Study Notes: A Nanobody Against an SRPBCC Family Protein

The target is an SRPBCC family protein from the bacterium Nocardia, and the sequence shown may be one domain of it. Proteins of this family typically fold around a deep, largely greasy cavity.

Target sequence: MTTFDKAQQYLRGGGVDPNAAVHAIAHRTVHATADTLYDVLSDLASWPAQVRPTISAMAVSGPIAAGTRFDWTQPGGTAHSTLAVVDPGREVSWHGRAMWFTVVHRNVITPGPDSTCTMTSEESMDGVGIRLLYPPAKLERELQAWLADFATAAERRSGRRAD

The site combines loops and a helix. Met99 and Trp100 lie in one loop and Val128 and Gly129 in another, while Leu132 and Leu133 sit on a helix that also carries the charged residues Lys138, Arg141 and Glu142. Pro135 is close by.

The binder is a nanobody, a single antibody domain that makes contact mainly through three loops, CDR1, CDR2 and CDR3. Numbering simply runs along each chain.

Starting binder sequence: QVKLEESGGGLVQAGGSLRLSCAASERVGDFTFTAWFRQAPGAEREFVAVIFWLFNYTYYADSVKGRFTISRDNAKVTVYLQMNNLKREDTAVYFCAVIMFNPDSGSPFELFYWGQGTQVTVSS

Here is the predicted structure of the unmutated complex.
Amino acid sequence: MTTFDKAQQYLRGGGVDPNAAVHAIAHRTVHATADTLYDVLSDLASWPAQVRPTISAMAVSGPIAAGTRFDWTQPGGTAHSTLAVVDPGREVSWHGRAMWFTVVHRNVITPGPDSTCTMTSEESMDGVGIRLLYPPAKLERELQAWLADFATAAERRSGRRAD
Amino acid sequence: QVKLEESGGGLVQAGGSLRLSCAASERVGDFTFTAWFRQAPGAEREFVAVIFWLFNYTYYADSVKGRFTISRDNAKVTVYLQMNNLKREDTAVYFCAVIMFNPDSGSPFELFYWGQGTQVTVSS
């Protein structure tokens, strides 16, 4: 079974790579509906302009669905990713490669009261030296920044902010 | 600050070979990755190969695996990329990069240095 096939199995089973050298999970309350957050999260082409300006390039191979490939560039390099779970209002999850690392990334939305939701982001990274370059504490900080950027974008779209 | 100088690029016929060199201005430490990347016109820079100095671990992009070999000298100054059975799609500017880090930190310090690049052109 290939690395690609294993990553697909992990994501379809509701997890990331349990054997990866690095793992982190974070969550955040978002003051927007689950549907509003999902619209932001699933609109990959909009991320550079509307969510994370540090994304300098984004190329999406087709409609947003399981199996769709996307290549995107952040400081440090380009990731080559494949959507594995696309569940409207609930989840957008993918796996990919950046440099020599394999990355599995889940983003789950749980509806909450009063037009709020919780976004949970979970990520595993594996490859030679990853624990030295990307210890779990660094990955957790980056997930919190990721969650904050998506929350800000979703709250702006709904006209709500958590100041 | 580490300066990097690539050399060994040039024009070669398909099926031929070239050896690239990446020379650092000073010895690199054991907690260092040296990697090769390449960029074809109109494309994003893509990973080619990496060596981790401490463990002598190597890893290759699928597109070059079995054709390219990364290696290093004993003086810890130069990394080589031996490129065999070259194809037209290997035509690119090749860059070396050095990534240094502190293994003892929960927030490791990392430095990323790039060379200026060397052109490789593969003709029919």
């Amino acid at each position: 079974m290939t690395t690609f096939d294993k990553a697909q199995q992990y994501l379809r089973g509701g997890g990331v790579d349990p054997n990866a050298a690095v793992h982190a999970i974070a969550h955040r309350t978002v003051h927007a509906t689950a549907d509003t957050l999902y619209d932001v999260l699933s609109d990959l082409a909009s991320w550079p302009a509307q969510v994370r300006p540090t994304i300098s390039a984004m190329a999406v191979s087709g409609p947003i669905a399981a199996g769709t490939r996307f290549d995107w560039t952040q400081p440090g390099g380009t990731a080559h990713s494949t959507l594995a779970v696309v569940d409207p209002g609930r989840e957008v999850s993918w796996h990919g490669r950046a440099m020599w690392f394999t990355v599995v990334h889940r983003n789950v939305i749980t509806p909450g009261p009063d037009s709020t939701c919780t976004m949970t982001s979970e990520e595993s990274m594996d490859g030679v030296g990853i624990r030295l370059l990307y210890p779990p504490a660094k990955l957790e900080r980056e997930l919190q920044a990721w969650l904050a950027d998506f929350a800000t974008a979703a709250e702006r779209r709904s006209g709500r902010r958590a100041d | 600050q580490v300066k990097l100088e690539e050399s060994g690029g040039g024009l070669v016929q398909a099926g031929g070979s070239l050896r690239l060199s990446c020379a650092a201005s000073e010895r690199v430490g054991d907690f260092t990755f040296t990697a090769w990347f390449r960029q074809a016109p109109g494309a994003e820079r893509e990973f080619v190969a990496v060596i981790f100095w401490l463990f002598n671990y190597t890893y290759y992009a699928d597109s070059v695996k079995g054709r390219f070999t990364i290696s290093r000298d004993n003086a810890k100054v130069t990394v080589y990329l031996q490129m065999n059975n070259l194809k037209r799609e290997d035509t690119a500017v090749y860059f070396c990069a050095v990534i240094m880090f502190n293994p003892d930190s929960g927030s490791p310090f990392e430095l990323f240095y790039w060379g200026q690049g060397t052109q490789v052109t593969v003709s029919s």

Its modelled interface is mostly aromatic and greasy. Phe33 (CDR1) covers Trp100, Gly129 and Leu133. Val50 and Tyr59 (CDR2) and Ile99 (CDR3) meet Trp100, Phe52 and Phe101 reach the helix leucines, and Phe37, Phe47 and Phe112 cover Met99. The structures and the binding outcomes here are all computed; none has been measured. Each mutant is compared with the working design, the best one so far.

Mutant 1. Val50Tyr and Phe52Leu both fall in CDR2 of the starting design. Val50 rests on the target's Trp100, and Phe52 on its Leu132. What does the pair do to the predicted interaction with the target?
Result: It loosens the interaction, so the starting design remains the working design. The model finds no reliable placement for the mutant, so its contacts cannot be read. Tyrosine may be too bulky for the place valine fills, but the two substitutions are not separated.

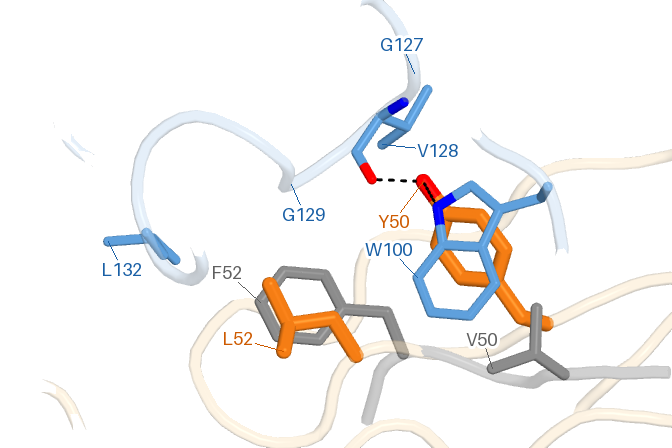
Close-up of Val50Tyr and Phe52Leu, with the old side chains gray, the new ones orange and the target's Trp100, Gly127, Val128, Gly129 and Leu132 blue. In every panel, a dashed line is a polar contact in that particular model; the text counts only contacts that most of the models share.

Mutant 2. Val50Ala trims the same CDR2 residue on Trp100, and Ser107Pro changes a CDR3 serine with no lasting contact. True or false: this mutant is predicted to bind the target less tightly than the working design does.
Result: True, it is predicted to bind less tightly, and it is set aside. Again no dependable pose emerges. Alanine offers Trp100 less greasy surface than valine, which may contribute, though the proline could matter too.

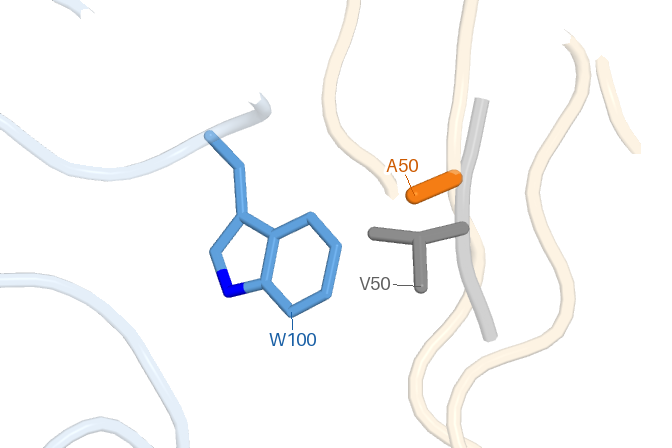
Close-up of Val50Ala beside the target's Trp100.

Mutant 3. Phe52Tyr adds a hydroxyl to the CDR2 ring on Leu132, and Phe112Leu replaces the CDR3 ring on Met99. When comparing with the working design, could you kindly tell me if this mutant has improved predicted binding?
Result: No, predicted binding is on a par, and the working design is kept. Tyr52 still rests on Leu132, while Leu112 has no firm contact. Ile99 picks up Met99, and Tyr57 loses Val128. The gained contact may offset the lost ones.

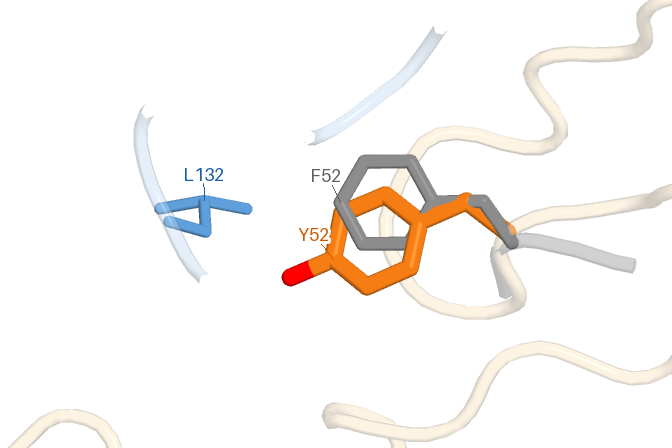
Close-up of Phe52Tyr beside the target's Leu132.

Mutant 4. Phe33Trp enlarges the CDR1 ring that covers Trp100, Gly129 and Leu133, and Ser107Asp puts a negative charge in CDR3 where serine touches nothing steadily. In which direction does the pair push predicted binding?
Result: Downward, so the working design stands. The new contacts cannot be read with confidence. Tryptophan is greasy and aromatic like phenylalanine but larger, so size is a plausible problem; the share due to Asp107 is unknown.

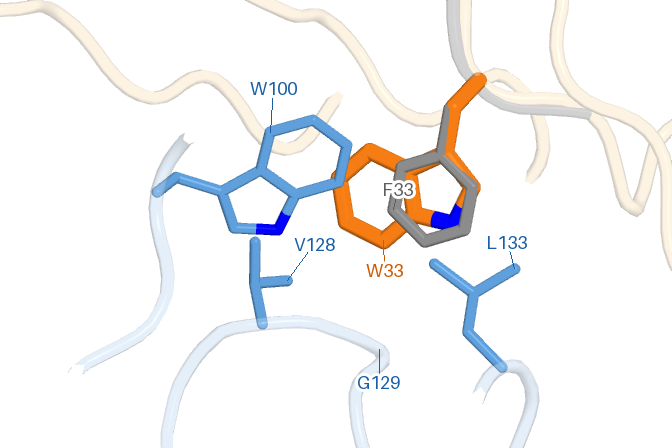
Close-up of Phe33Trp, laid onto the earlier design's pose, with the target's Trp100, Val128, Gly129 and Leu133.

Mutant 5. Phe55Val shortens a CDR2 residue with no steady contact, and Phe101Arg swaps the CDR3 ring on Leu132 and Leu133 for a long, positively charged chain. Rank this mutant against the working design: which is predicted to bind the target more strongly?
Result: The working design is predicted to bind more strongly, and it is retained. No trustworthy pose is available for the mutant. A likely factor is that arginine's charge is a poor match for two leucines.

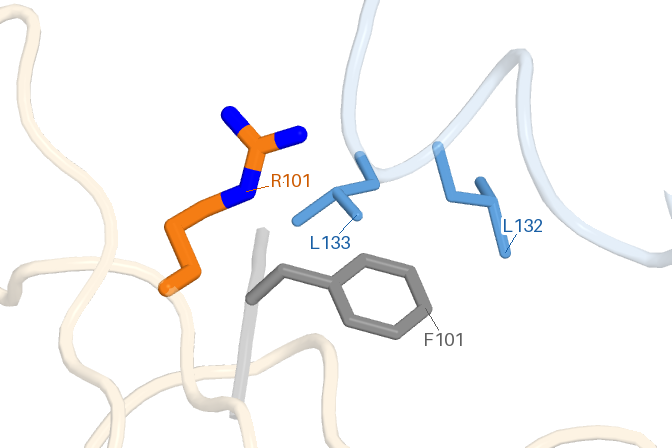
Close-up of Phe101Arg beside the target's Leu132 and Leu133.

Mutant 6. Phe33Asn replaces the CDR1 ring on Trp100, Gly129 and Leu133 with a small polar side chain, and Glu110Ala removes a CDR3 charge that has no steady partner. Does the pair undermine what the working design is predicted to do well against the target?
Result: Yes, it is predicted to undermine it, and neither substitution is kept. The model does not settle on a pose. Asparagine probably gives up much of the greasy, aromatic surface offered to Trp100 and Leu133.

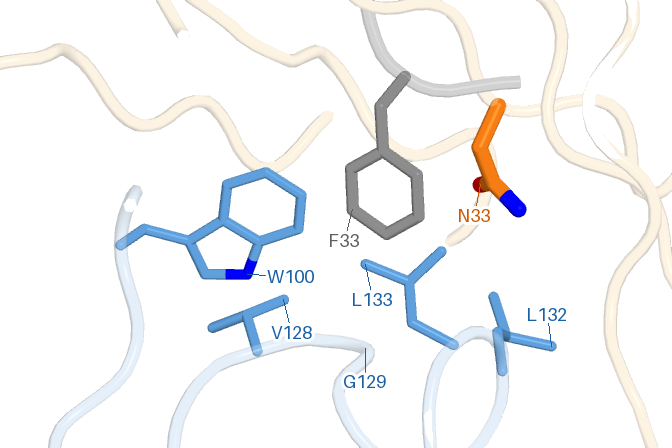
Close-up of Phe33Asn with the target's Trp100, Val128, Gly129, Leu132 and Leu133.

Mutant 7. Val50Tyr returns at the Trp100 contact, this time with Pro103Trp, at a CDR3 position without a steady contact. What does this pair do to the predicted interaction?
Result: It loosens the interaction, and the working design is unchanged. The pose is too uncertain to interpret. Tyr50 has now lost ground with two different partners, which fits the idea that it is too large here without proving it.

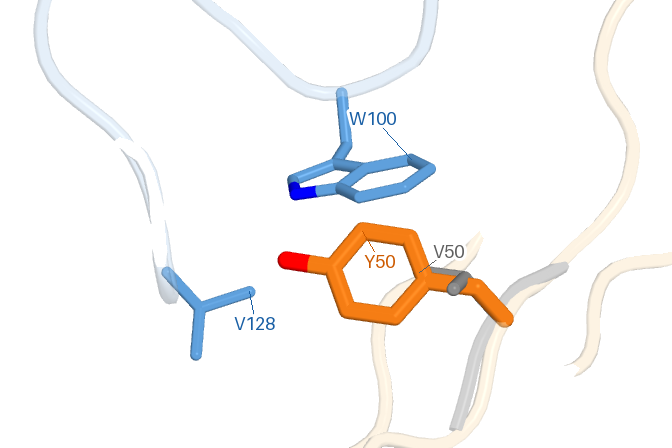
Close-up of Val50Tyr, laid onto the earlier design's pose, with the target's Trp100 and Val128.

Mutant 8. Ile99Lys puts a charge where a greasy CDR3 side chain rests on Trp100, and Gly106Gln adds a side chain at a glycine that only grazes Pro135. True or false: this mutant is predicted to bind less tightly than the working design.
Result: True, weaker binding is predicted, and the mutant is dropped. Its contacts remain unresolved. Lysine's charge is likely to suit the face of Trp100 less well than isoleucine, although Gln106 may also play a part.

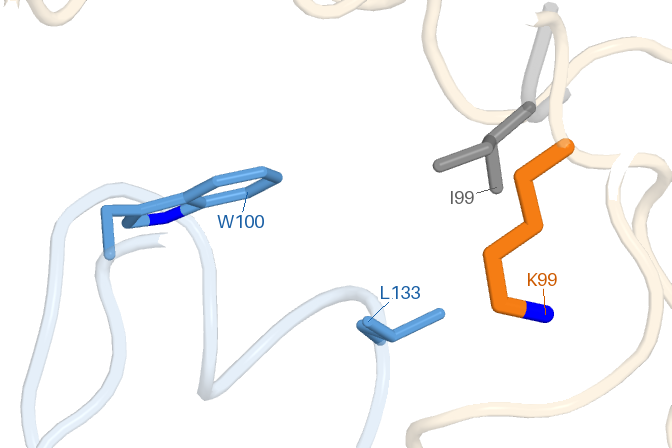
Close-up of Ile99Lys with the target's Trp100 and Leu133.

Mutant 9. Ser107Asp appears again, now with Glu110Leu. Both positions are in CDR3, and neither old residue has a steady contact. When comparing with the working design, could you kindly tell me if the pair has improved predicted binding?
Result: Yes, predicted binding has improved, and this mutant becomes the working design. Asp107 forms a salt bridge with Lys138, though it also sits near the like-charged Glu142, and Leu110 settles on Leu133. Elsewhere, Glu44 reaches His80, Tyr59 takes over from Tyr57 at Val128, and the backbone of Gly106 hydrogen-bonds to Arg141. Opposite charges at Lys138 and a greasy match at Leu133 probably both help, but their shares are unknown.

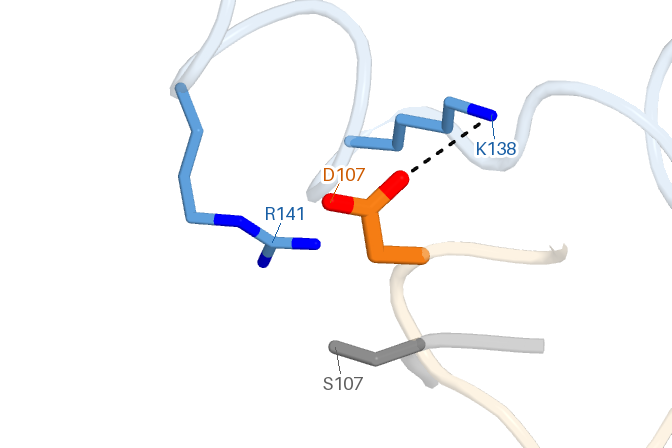
Close-up of Ser107Asp with the target's Lys138 and Arg141.

Mutant 10. Phe101Tyr adds a hydroxyl to the ring on Leu132 and Leu133, and Leu110Ile reshapes the newly placed leucine on Leu133. Both are in CDR3. In which direction is predicted binding pushed?
Result: Downward, so Phe101 and Leu110 stay. No clear pose supports a contact-level explanation. The added polarity of tyrosine beside leucines is one possible cause, and the changed shape at 110 is another.

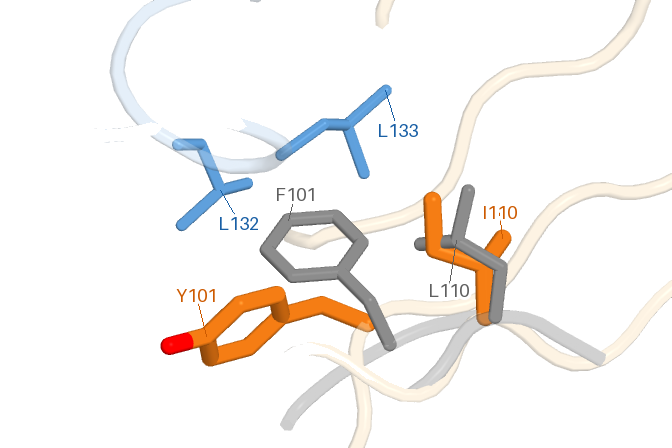
Close-up of Phe101Tyr and Leu110Ile with the target's Leu132 and Leu133.

Mutant 11. Ile99Leu makes a subtle change at the Trp100 contact, while Pro108Trp replaces a CDR3 proline that rests on Pro135 and whose backbone hydrogen-bonds to Lys138. Rank this mutant against the working design: which is predicted to bind more strongly?
Result: The working design is predicted to be stronger, and it carries on. The mutant's contacts are not resolved. Tryptophan is far bulkier than proline and may disturb this closely packed spot, but Leu99 cannot be ruled out.

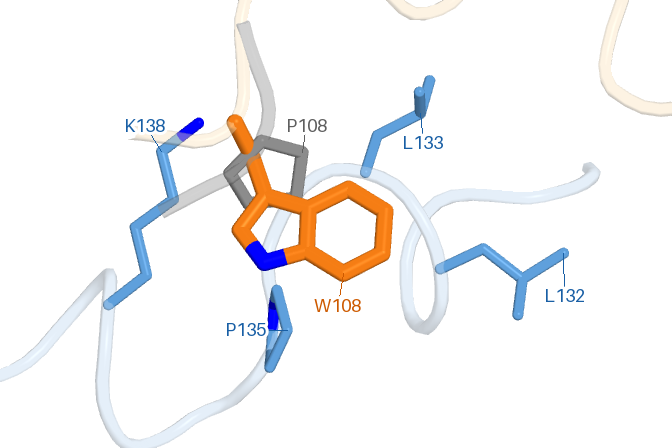
Close-up of Pro108Trp with the target's Leu132, Leu133, Pro135 and Lys138.

Mutant 12. Phe33Leu removes the CDR1 ring, which in the working design touches Trp100, Val128, Gly129 and Leu133. Pro108Tyr changes the proline on Pro135, whose backbone bonds to Lys138. Does the pair undermine what the working design is predicted to do well?
Result: Yes, and by a large margin in the prediction; the working design is untouched. No pose can be trusted. Leucine is greasy but not aromatic, so losing the ring against Trp100 may be costly, with Tyr108 possibly adding to the damage.

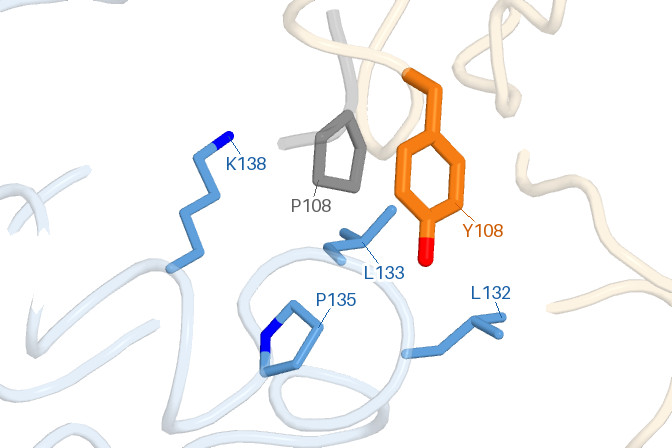
Close-up of Pro108Tyr with the target's Leu132, Leu133, Pro135 and Lys138.

Mutant 13. Ile99Leu is tried again at Trp100, with Pro108Asp placing a negative charge where proline meets Pro135 and its backbone meets Lys138. What does this pair do to the predicted interaction?
Result: It loosens the interaction, so both original residues remain. The contacts are unreadable. The nearby positive Lys138 does not rescue the mutant; aspartate perhaps gives up proline's greasy contact with Pro135.

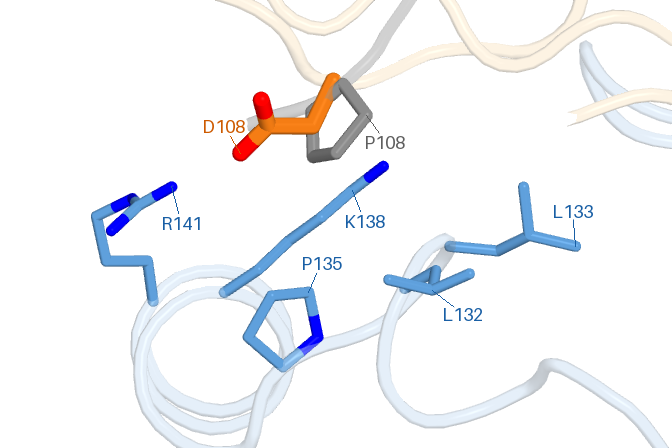
Close-up of Pro108Asp with the target's Leu132, Leu133, Pro135, Lys138 and Arg141.

Mutant 14. Phe33Tyr keeps the CDR1 ring over Trp100, Val128, Gly129 and Leu133 and adds a hydroxyl. Phe101Asn trades the CDR3 ring on Leu132 and Leu133 for a small polar group. True or false: this mutant is predicted to bind less tightly than the working design.
Result: False; predicted binding is roughly equal, and the working design is kept. The pose shifts. Tyr33 still covers Trp100, Gly129 and Leu133, and its side chain hydrogen-bonds to the backbone of Val128 and Gly129. Asn101 touches Leu133 and hydrogen-bonds to Lys138. Glu44 loses His80 and Gly106 its bond to Arg141. New polar bonds may repay the lost greasy contact.

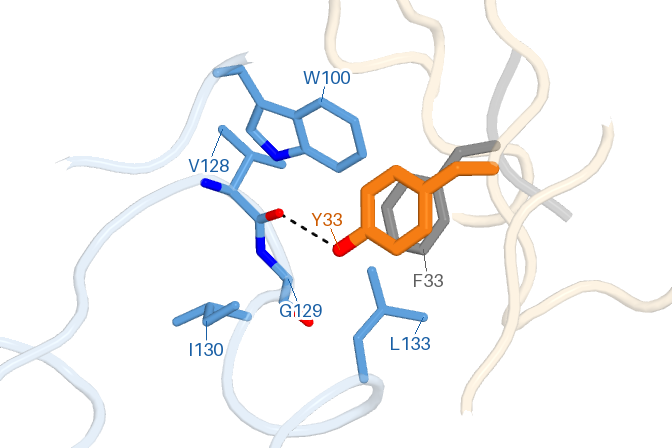
Close-up of Phe33Tyr with the target's Trp100, Val128, Gly129, Ile130 and Leu133.

Mutant 15. Phe33Tyr returns at the same CDR1 contact, now with Phe112Leu, which replaces the CDR3 ring on Met99. When comparing with the working design, could you kindly tell me if predicted binding has improved?
Result: No, predicted binding has declined, and the mutant is not adopted. Its pose is unclear, so the contacts do not explain the drop. Each substitution has held level in other company, which suggests that the combination matters.

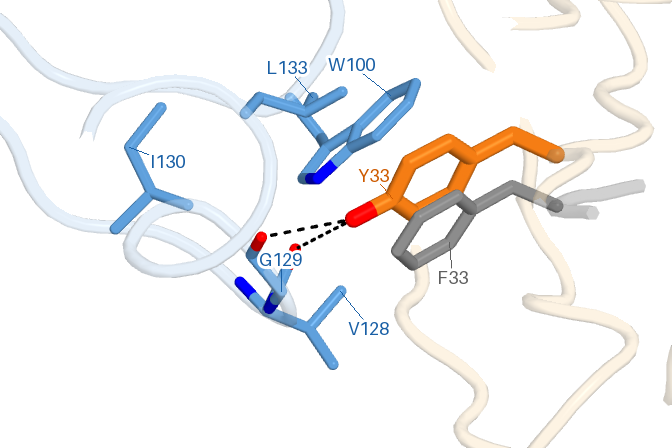
Close-up of Phe33Tyr with the target's Trp100, Val128, Gly129, Ile130 and Leu133.

Mutant 16. Tyr57Ile replaces a CDR2 ring that only grazes Val128, and Ile99Met puts a longer, flexible greasy chain on Trp100 in CDR3. In which direction does the pair push predicted binding?
Result: Upward, and by a large step; this mutant is the new working design. Ile57 now rests firmly on Val128, and Met99 keeps the contact with Trp100. Phe31 gains Leu132, and Phe52 gains Val128 and Gly129, while Phe33 gives up Leu133, Glu44 gives up His80 and Asp107 keeps less contact with Lys138. A fuller greasy fit is the likely reason, but the two substitutions are not separated.

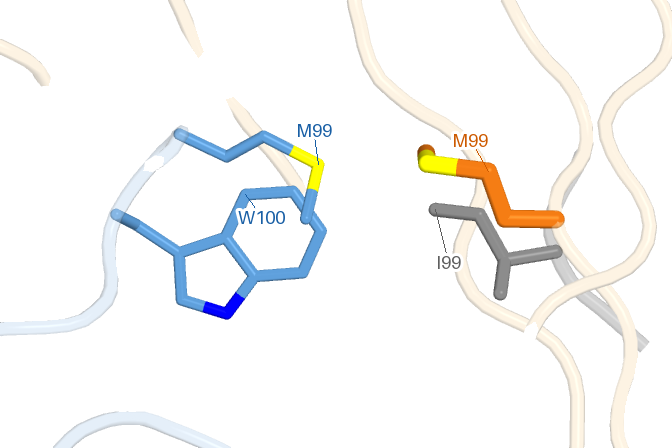
Close-up of Ile99Met with the target's Met99 and Trp100.

Mutant 17. Pro108Tyr is tried again in CDR3, where proline now touches Leu133 and Pro135 and its backbone bonds to Lys138. Leu111Lys adds a positive charge at a neighbor without a steady contact. Rank this mutant against the working design: which is predicted to bind more strongly?
Result: The working design is, by a wide margin in the prediction, and it stays in place. Tyr108 merely grazes Lys138, Lys111 finds no partner, and the bond from Gly106 to Arg141 disappears. Losing proline's compact greasy contacts probably accounts for some of the drop.

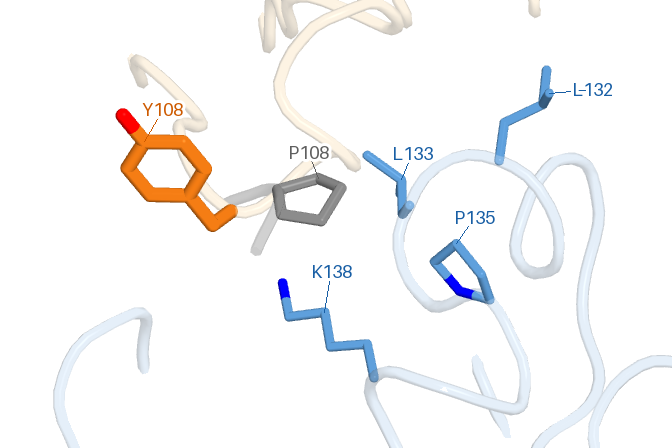
Close-up of Pro108Tyr with the target's Leu132, Leu133, Pro135 and Lys138.

The best design overall is the one from Mutant 16, predicted to bind far better than the start. It carries Tyr57Ile, Ile99Met, Ser107Asp and Glu110Leu, and its modelled interface earns moderate confidence.

Final binder sequence: QVKLEESGGGLVQAGGSLRLSCAASERVGDFTFTAWFRQAPGAEREFVAVIFWLFNITYYADSVKGRFTISRDNAKVTVYLQMNNLKREDTAVYFCAVMMFNPDSGDPFLLFYWGQGTQVTVSS

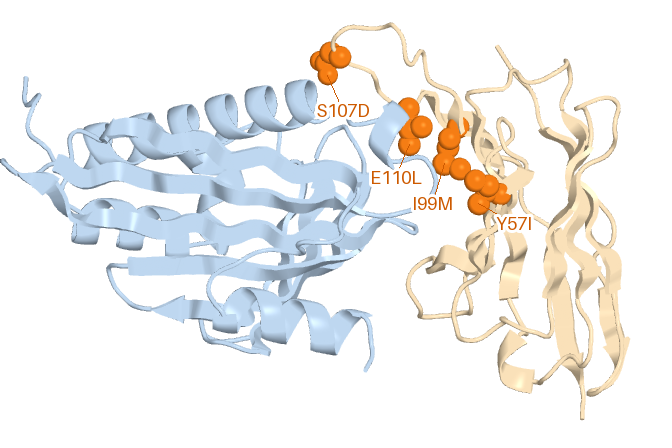
The whole final complex, with the target pale blue, the binder pale orange and the side chains that differ from the start shown as orange spheres.

What does this target want from a binder? The predictions favor a broad greasy surface with a few well-placed polar contacts at its edge. At 33, an aromatic ring of phenylalanine or tyrosine size is favored over Trp100 and the Val128 loop; tryptophan, leucine and asparagine all come with losses. At 50, valine does better than tyrosine or alanine. At 99, methionine appears in the best design, while lysine and leucine appear only in weaker mutants. At 57, isoleucine suits Val128, though it was tried only alongside Met99.

Facing the helix, position 52 accepts phenylalanine or tyrosine. Phenylalanine is the safest choice at 101, where asparagine holds level only beside Tyr33. Leucine at 110 suits Leu133, and aspartate at 107 can pair with Lys138, but it does not make up for every partner. Proline at 108 is worth keeping, since every mutant that replaces it is predicted to be weaker. The main things to avoid are charge against Trp100 or the leucines, and bulk where valine or proline fits. Because most substitutions came in pairs, these remain leanings, not proven rules.